Engineer: What is the target?

Analyst: A galectin, possibly just one domain, from the parasitic worm Haemonchus placei. The site is mostly beta strands with their adjoining loops.

Engineer: The target sequence is MKDFMEVYIPNQSSHQFNHRLPFTQVNFIECSGEATFNGFHYATECAIETLPHERKFPGGNWQVQTELIIFGIATGDSWTVELLGSGGNALFQFVAKYKEKVTVRNANIGGNWGNEEKTGQFPFQRDRGFELSLGLVASGINMLCNNARFGQFAHRTGSPLTDYQGIRISGDAKIVMVRYAKRP

The starting 67-residue minibinder is MIVRIPLPEDPDNTVFIIELDGNRYTIVVFDDGDIYIFVRDDPDRPLVVDPVVDGDILRLTFRYERR

Co-folded model of the target and the binder:
Amino acid sequence: MKDFMEVYIPNQSSHQFNHRLPFTQVNFIECSGEATFNGFHYATECAIETLPHERKFPGGNWQVQTELIIFGIATGDSWTVELLGSGGNALFQFVAKYKEKVTVRNANIGGNWGNEEKTGQFPFQRDRGFELSLGLVASGINMLCNNARFGQFAHRTGSPLTDYQGIRISGDAKIVMVRYAKRP
Amino acid sequence: MIVRIPLPEDPDNTVFIIELDGNRYTIVVFDDGDIYIFVRDDPDRPLVVDPVVDGDILRLTFRYERR
Repeated sequence: MKDFMEVYIPNQSSHQFNHRLPFTQVNFIECSGEATFNGFHYATECAIETLPHERKFPGGNWQVQTELIIFGIATGDSWTVELLGSGGNALFQFVAKYKEKVTVRNANIGGNWGNEEKTGQFPFQRDRGFELSLGLVASGINMLCNNARFGQFAHRTGSPLTDYQGIRISGDAKIVMVRYAKRP
Repeated sequence: MIVRIPLPEDPDNTVFIIELDGNRYTIVVFDDGDIYIFVRDDPDRPLVVDPVVDGDILRLTFRYERR
């Protein structure tokens, strides 16, 4: 058990707060400053999930003008996100490898893995929160970490507007939330 | 302005959304006591969060950075 509480803000430094008494749970969040408070609610469409996590997309396929947003924290050396076809093949596989500091992208088409793509910066840090965003565009899948683009994977499936039907997440991570949000 | 939001009786592994000036902050309380705050804000007008823990209160002070 830690002797301190940490507050993580992905685009800012983490903050540590020492326990002064026996550990107690935070019971209140108090907001102040320059912003105007507009509202509060529980995220009823979210839950911390035991991995592996697997879900079908709303409406049966991944639709254009939507973002798939995965909020998580790495808890070990590797985790995997897969976009699945109707047969359960990973039509897009994304693996974060922390020892090698590489993301590995590939696709299983008709039962066959293609060439791995390993290029680009590794935007993740051990034991830190991440926001991984995957965006469906005509040319491929845009990949962003903490709202900063770090690559694109060209589609290898023949009908990308209908072929991606689900998501599977596995490996060494706590997944806090998976959002499937339509862009205005 | 100061707004105090009570957490549920057992907030561990719980996700909350608060909205400030049209920006959305997703706050996650893990069962080990860590708190993650995820922000989607305007990059040209970033809203910086200064957290302080005081007993059982997490105080979040929000300010805009000048560009």

How do they meet?

Analyst: Binder strands pair with the target's backbone around Glu6 to Tyr8, Asn27 to Glu34 and Thr36 to Ala43. Every structure and binding effect here is computed, not measured. Swaps always refer to binder residues, and each mutant is built on and compared with the running best.

Engineer: What about Leu7 to Phe, Thr26 to Arg, Ile35 to Met and Phe38 to Tyr?

Analyst: The calculation disfavors them and cannot place the mutant reliably. The old residues all met nonpolar target side chains, including Val26, Met177, Met5 and Phe71. Added bulk or charge may fit poorly, but no single swap can be blamed.

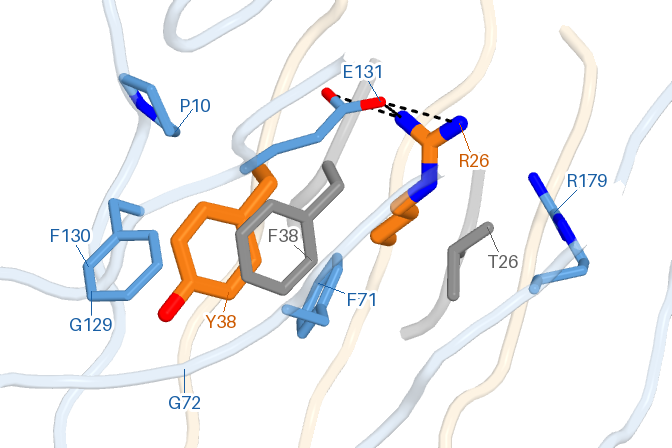
Phe38 to Tyr and Thr26 to Arg near target Phe71 and Glu131, with old side chains gray, new ones orange and target residues blue. Here and below, any dashes link polar atoms that lie close in one sampled model; only those that persist from model to model count as bonds in the text.

Engineer: And Arg59 to Asn, Leu60 to Gln, Thr61 to Pro and Phe62 to Arg, in strand 6?

Analyst: These are predicted to be damaging, and the pose is uncertain. They remove a salt bridge to target Glu30 and greasy contacts with target Ile29 and Cys31. Proline, lacking a backbone NH, may also distort the strand.

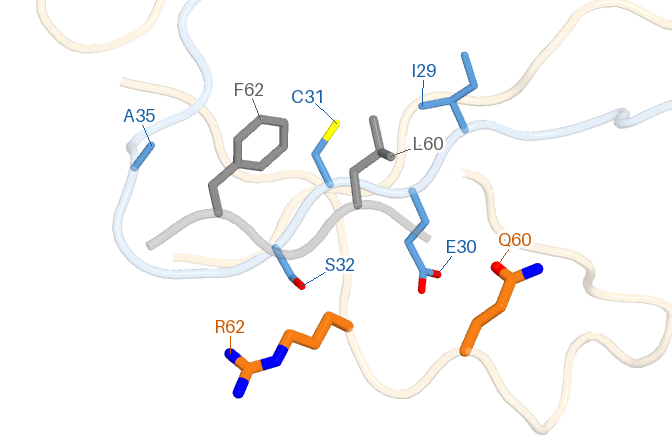
Phe62 to Arg and Leu60 to Gln, overlaid on the earlier pose near target Ile29 and Cys31.

Engineer: Ile2 to Tyr with Ile18 to Glu?

Analyst: They are predicted to be tolerated, with no real change, so the starting design stays. Tyr2 adds a hydrogen bond to target Glu30. Glu18 still touches target Phe37, perhaps through its methylene groups.

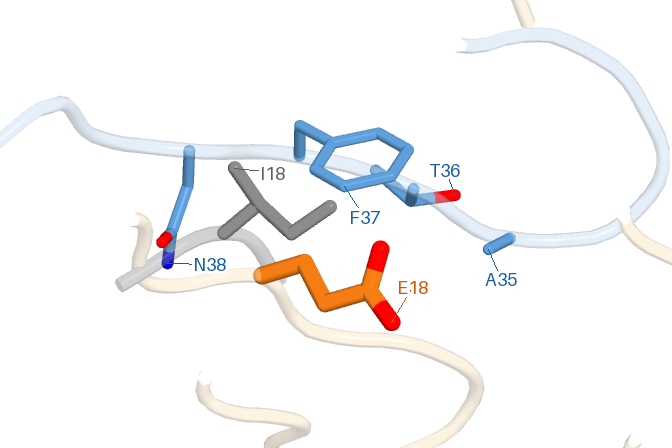
Ile18 to Glu near target Phe37, with the old binder overlaid on the new pose.

Engineer: Val53 to Ile and Thr61 to Asp?

Analyst: The calculation favors this mutant, which becomes the running best. Ile53, in strand 5, keeps target Phe17 but loses target Met5, while Asp61 preserves the hydrogen bond to target Ser32. Binder Leu7 gains target Phe28, but the contacts offer no clear cause.

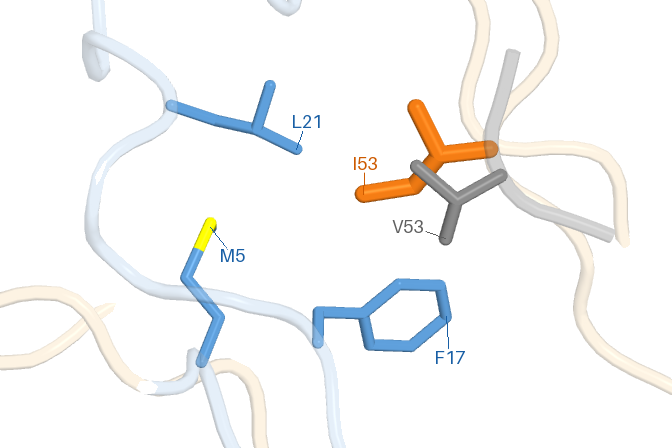
Val53 to Ile beside target Met5, Phe17 and Leu21.

Engineer: How do the loop swaps Pro8 to Ser and Asp41 to Phe fare?

Analyst: They are computed to be unfavorable. Ser8 gives up proline's contact with the ring of target Tyr42. Phe41 still touches target Asn146 but cannot make aspartate's hydrogen bond to target Asn11. Either loss could matter.

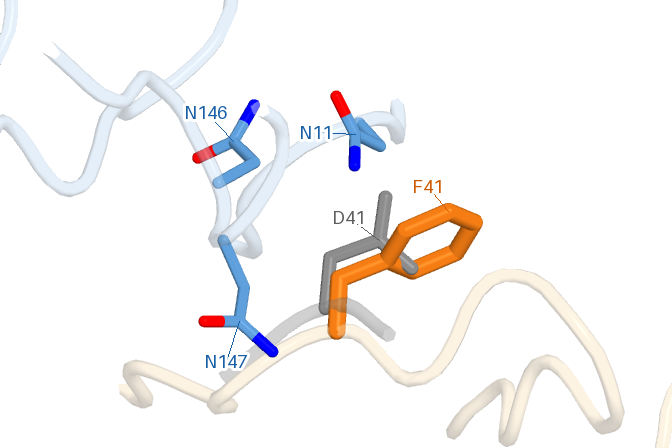
Asp41 to Phe near target Asn11 and Asn146.

Engineer: Take Val15 to Asn, Pro43 to Arg, Val49 to Pro and Ile57 to Leu.

Analyst: That set is predicted to be severely damaging, with no dependable pose. Val15 paired with target Ala43 and lay against target Ala47 and Met177, a greasy spot for asparagine. Pro49 might also break strand 5, where valine touched target Ile9.

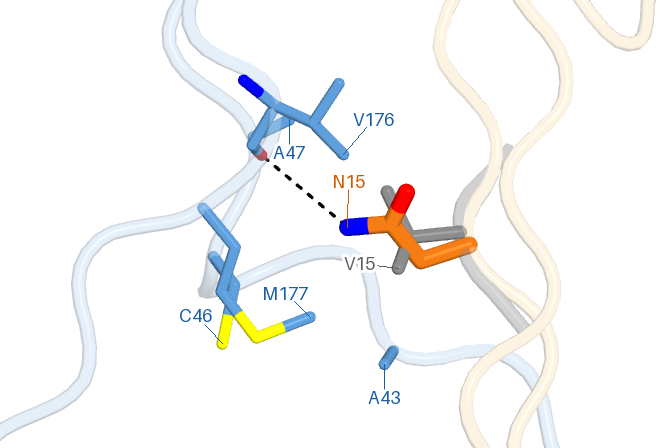
Val15 to Asn near target Ala43, Ala47 and Met177.

Engineer: What of Thr14 to Ser and Tyr64 to Arg?

Analyst: The pair is predicted to be advantageous and joins the running best. Yet Ser14, in strand 2, only grazes target Tyr42, and loop residue Arg64 only grazes target Glu34, both weaker contacts than before. Arginine may suit that acidic neighbor, but the contacts don't explain the gain.

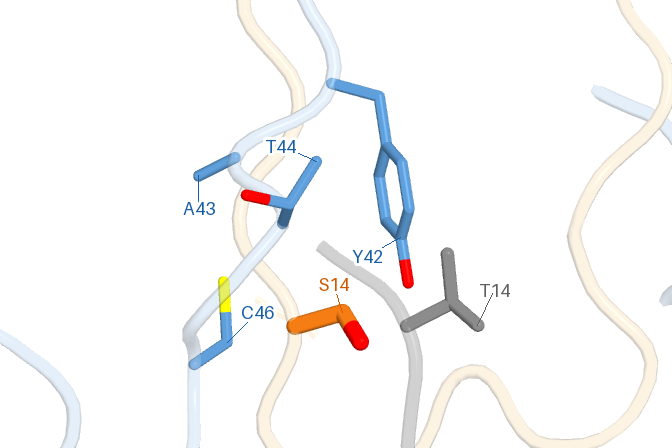
Thr14 to Ser beside target Tyr42.

Engineer: Phe16 to His with Val49 to Ile?

Analyst: This mutant is disfavored by the calculation. Phe16, in strand 2, reached target Ile29, Phe40 and Tyr42, whereas the smaller, more polar histidine keeps only Tyr42. Ile49 still meets target Ile9, so position 16 is the likelier cause.

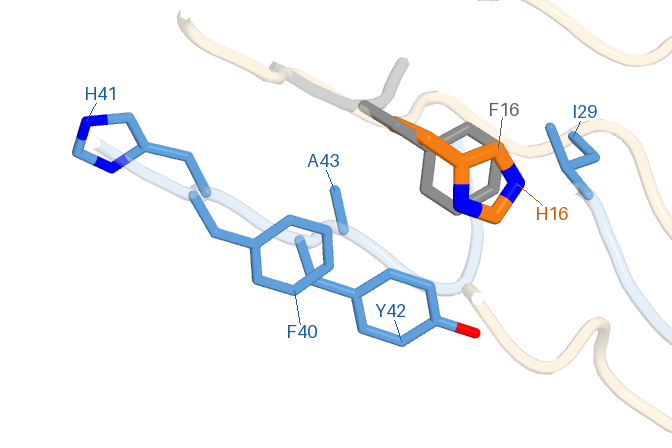
Phe16 to His among target Ile29, Phe40 and Tyr42.

Engineer: Glu19 to Asp, and Arg64 to Tyr?

Analyst: Together they are computed to be highly unfavorable. Asp19 keeps its backbone bonds to target Asn38 and Gly39, and Tyr64 regains its hold on target Glu34. Binder Met1 loses target Cys31 and Ser32, and binder Ile18 loses target Phe40, but the local contacts don't account for such a drop.

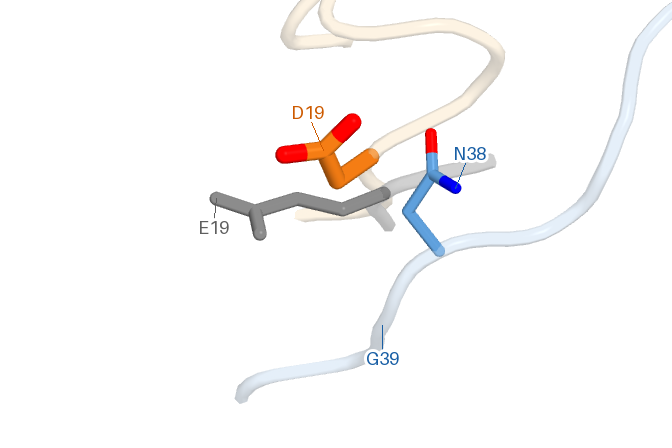
Glu19 to Asp beside target Asn38 and Gly39.

Engineer: Suppose Thr26 goes to Tyr and Leu47 to Tyr.

Analyst: The calculation strongly disfavors that. Tyr26, in strand 3, keeps target Phe71 and adds target Met177, while Tyr47 gains a backbone hydrogen bond to target Gln12. However, binder Val28 loses target Phe71, and binder Phe30 loses target Gly72 and Ile73. The added bulk may displace strand 3.

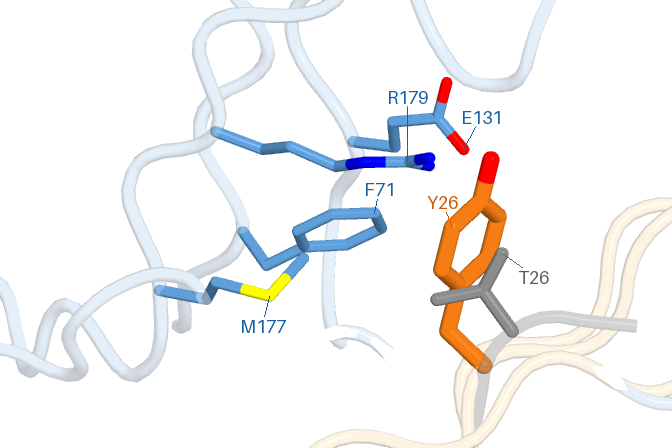
Thr26 to Tyr near target Phe71 and Met177.

Engineer: Tyr36 to Gln and Phe38 to Gln, both in strand 4?

Analyst: Heavy damage is predicted, and the placement is unreliable. The two rings covered target Tyr8, Pro10, Phe71 and the stretch from Arg128 to Glu131. Flexible, polar glutamines probably cannot replace that broad surface.

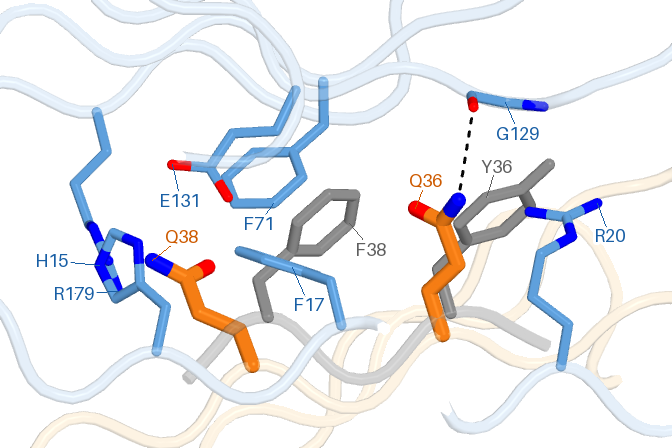
Phe38 to Gln and Tyr36 to Gln with target Phe71, Gly129 and Glu131.

Engineer: And Tyr36 to Leu with Val48 to Thr?

Analyst: They are computed to be unfavorable. Leu36 touches only target Gly129, losing tyrosine's hydrogen bond to that backbone and its reach to target Tyr8, Pro10 and Arg128. Position 48 had hardly any contact to lose, which suggests that greasiness alone is insufficient at 36.

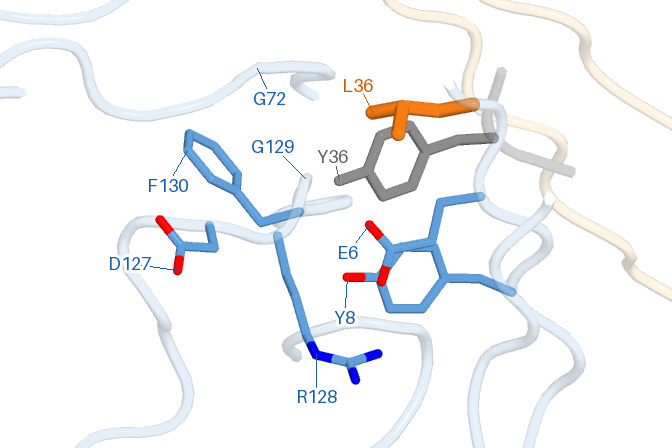
Tyr36 to Leu near target Tyr8, Arg128 and Gly129.

Engineer: Ile18 to Thr with Arg24 to Thr?

Analyst: This mutant is strongly disfavored by the calculation, and its pose shifts. Thr24 removes a like-charge approach to target Arg179, but Thr18 lets go of target Cys31, Phe37 and Phe40. Since glutamate was tolerated at 18 in an earlier pair, reach may matter more than polarity.

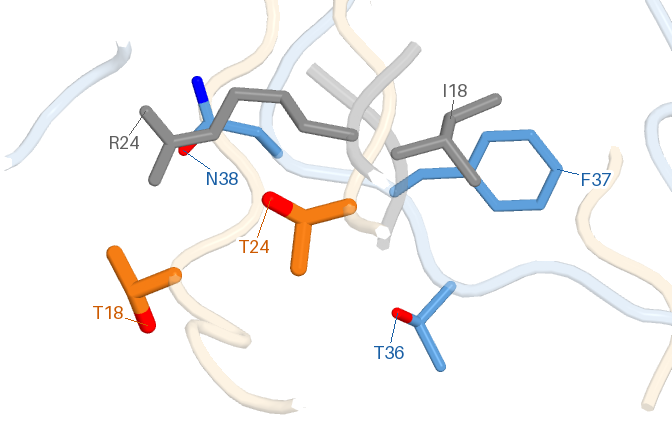
Ile18 to Thr and Arg24 to Thr near target Phe37 and Asn38, with the old binder overlaid on the new pose.

Engineer: What do Leu20 to Val and Phe30 to Leu do?

Analyst: They are predicted to be very damaging. Val20, in strand 2, merely brushes target Ala35 and Phe37, where leucine rested. Leu30 loses the ring's contacts with target Gly72, Ile73 and Gly129, and only skims target Val176. Both smaller side chains probably leave gaps.

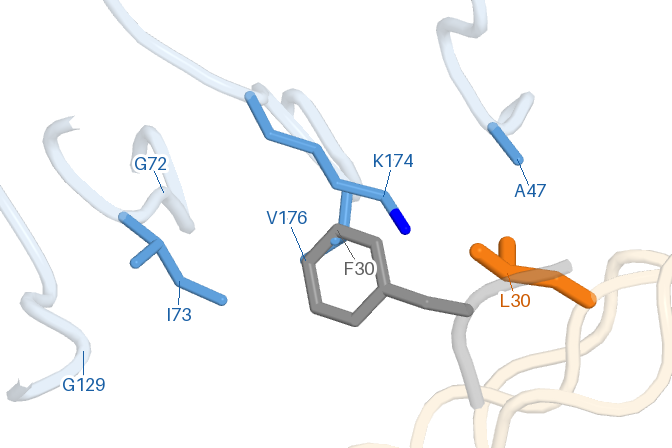
Phe30 to Leu near target Gly72, Ile73, Gly129 and Val176.

Engineer: Phe16 to Gln, Asp32 to Phe, Ile53 to Glu and Asp56 to Tyr?

Analyst: The set is computed to be highly unfavorable, with no trustworthy pose. Polar groups replace the side chains that met target Phe40 and Met5. Asp56, which paired with target Asn27 and Phe28, becomes a bulky ring. Any of these could contribute.

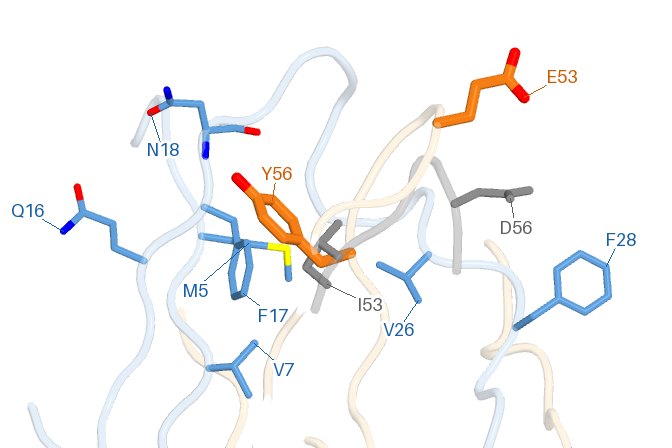
Asp56 to Tyr and Ile53 to Glu, overlaid on the earlier pose near target Met5 and Phe28.

Engineer: How about Met1 to Phe, Asp12 to Lys, Phe16 to Tyr and Ile57 to Phe?

Analyst: The calculation disfavors them. Phe1 adds contact with target Phe37, Tyr16 and Phe57 keep their partners, and Lys12 has no lasting one. But the pose moves, and binder Asp34 loses its salt bridge to target Lys2. Larger rings may be nudging the binder aside.

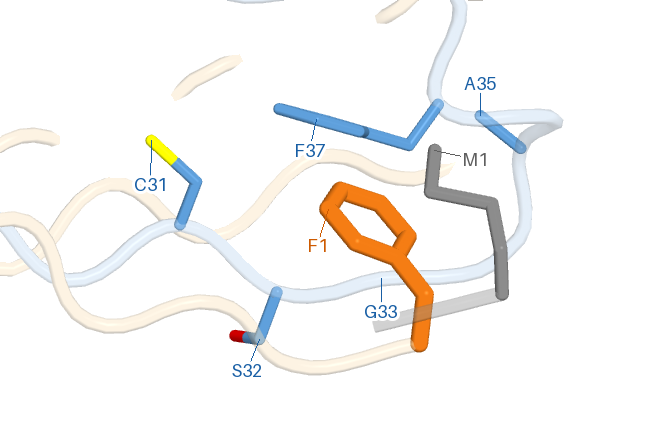
Met1 to Phe near target Cys31, Ala35 and Phe37.

Engineer: And Ile2 to Thr, Asp12 to Arg, Glu19 to Asp and Asp41 to Pro?

Analyst: These are computed to be favorable, and all enter the running best. Thr2 keeps target Glu30 and adds target Ser32. Pro41 meets target Pro10, where aspartate had lost any stable contact. Arg12 has no lasting partner, and Asp19 retains its backbone pairing. No swap can be credited alone, though Asp19 appearing here suggests that restoring Tyr64 drove the earlier drop.

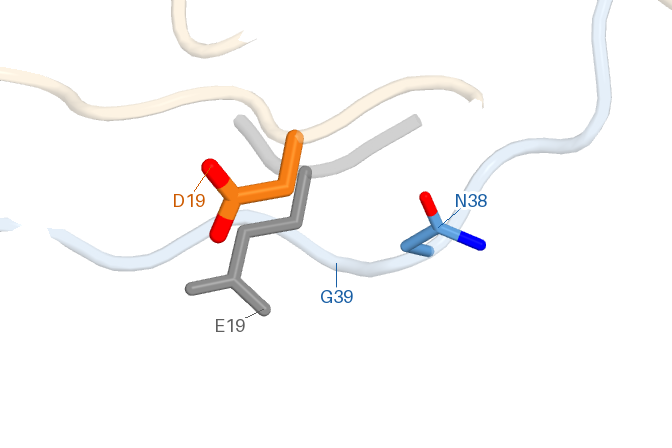
Glu19 to Asp with target Asn38 and Gly39.

Engineer: Which design is best overall?

Analyst: That one, which the calculation favors greatly over the start, with a confidently modelled interface. It carries Thr2, Arg12, Ser14, Asp19, Pro41, Ile53, Asp61 and Arg64.

Its sequence is MTVRIPLPEDPRNSVFIIDLDGNRYTIVVFDDGDIYIFVRPDPDRPLVVDPVIDGDILRLDFRRERR

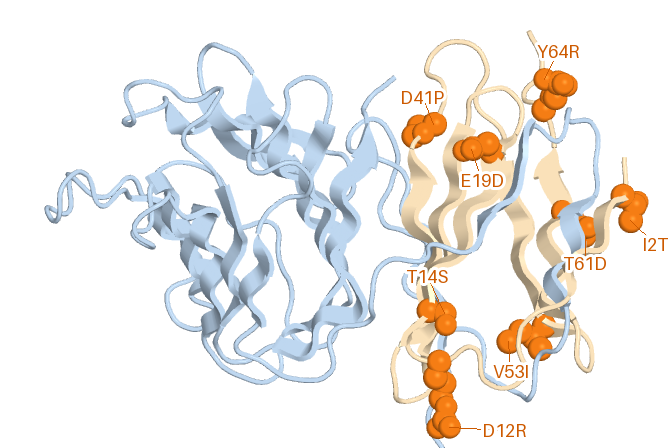
The final complex, with the target pale blue, the binder pale orange and side chains that differ from the start as orange spheres.

Engineer: So what does this target want from a binder?

Analyst: The predictions favor intact backbone pairing through binder strands 1, 2, 4 and 6, backed by well-fitted nonpolar side chains. On the binder, that means Phe16 against target Phe40 and Tyr42, and enough reach at 18 and 20 to meet target Phe37. It also means aromatic rings at 30, 36 and 38 around target Gly129, with Tyr36 supplying a hydrogen bond. Binder Leu60 and Phe62 cover target Ile29 and Cys31, while binder Arg4 and Arg59 pair with target Glu30.

The favored swaps are mostly modest changes around that core, and they include arginine rather than tyrosine at 64. The predictions argue against shrinking the core side chains, replacing the rings with polar groups, putting proline mid-strand or adding bulk at 26. Because the swaps always come in groups, each of these preferences is an inference.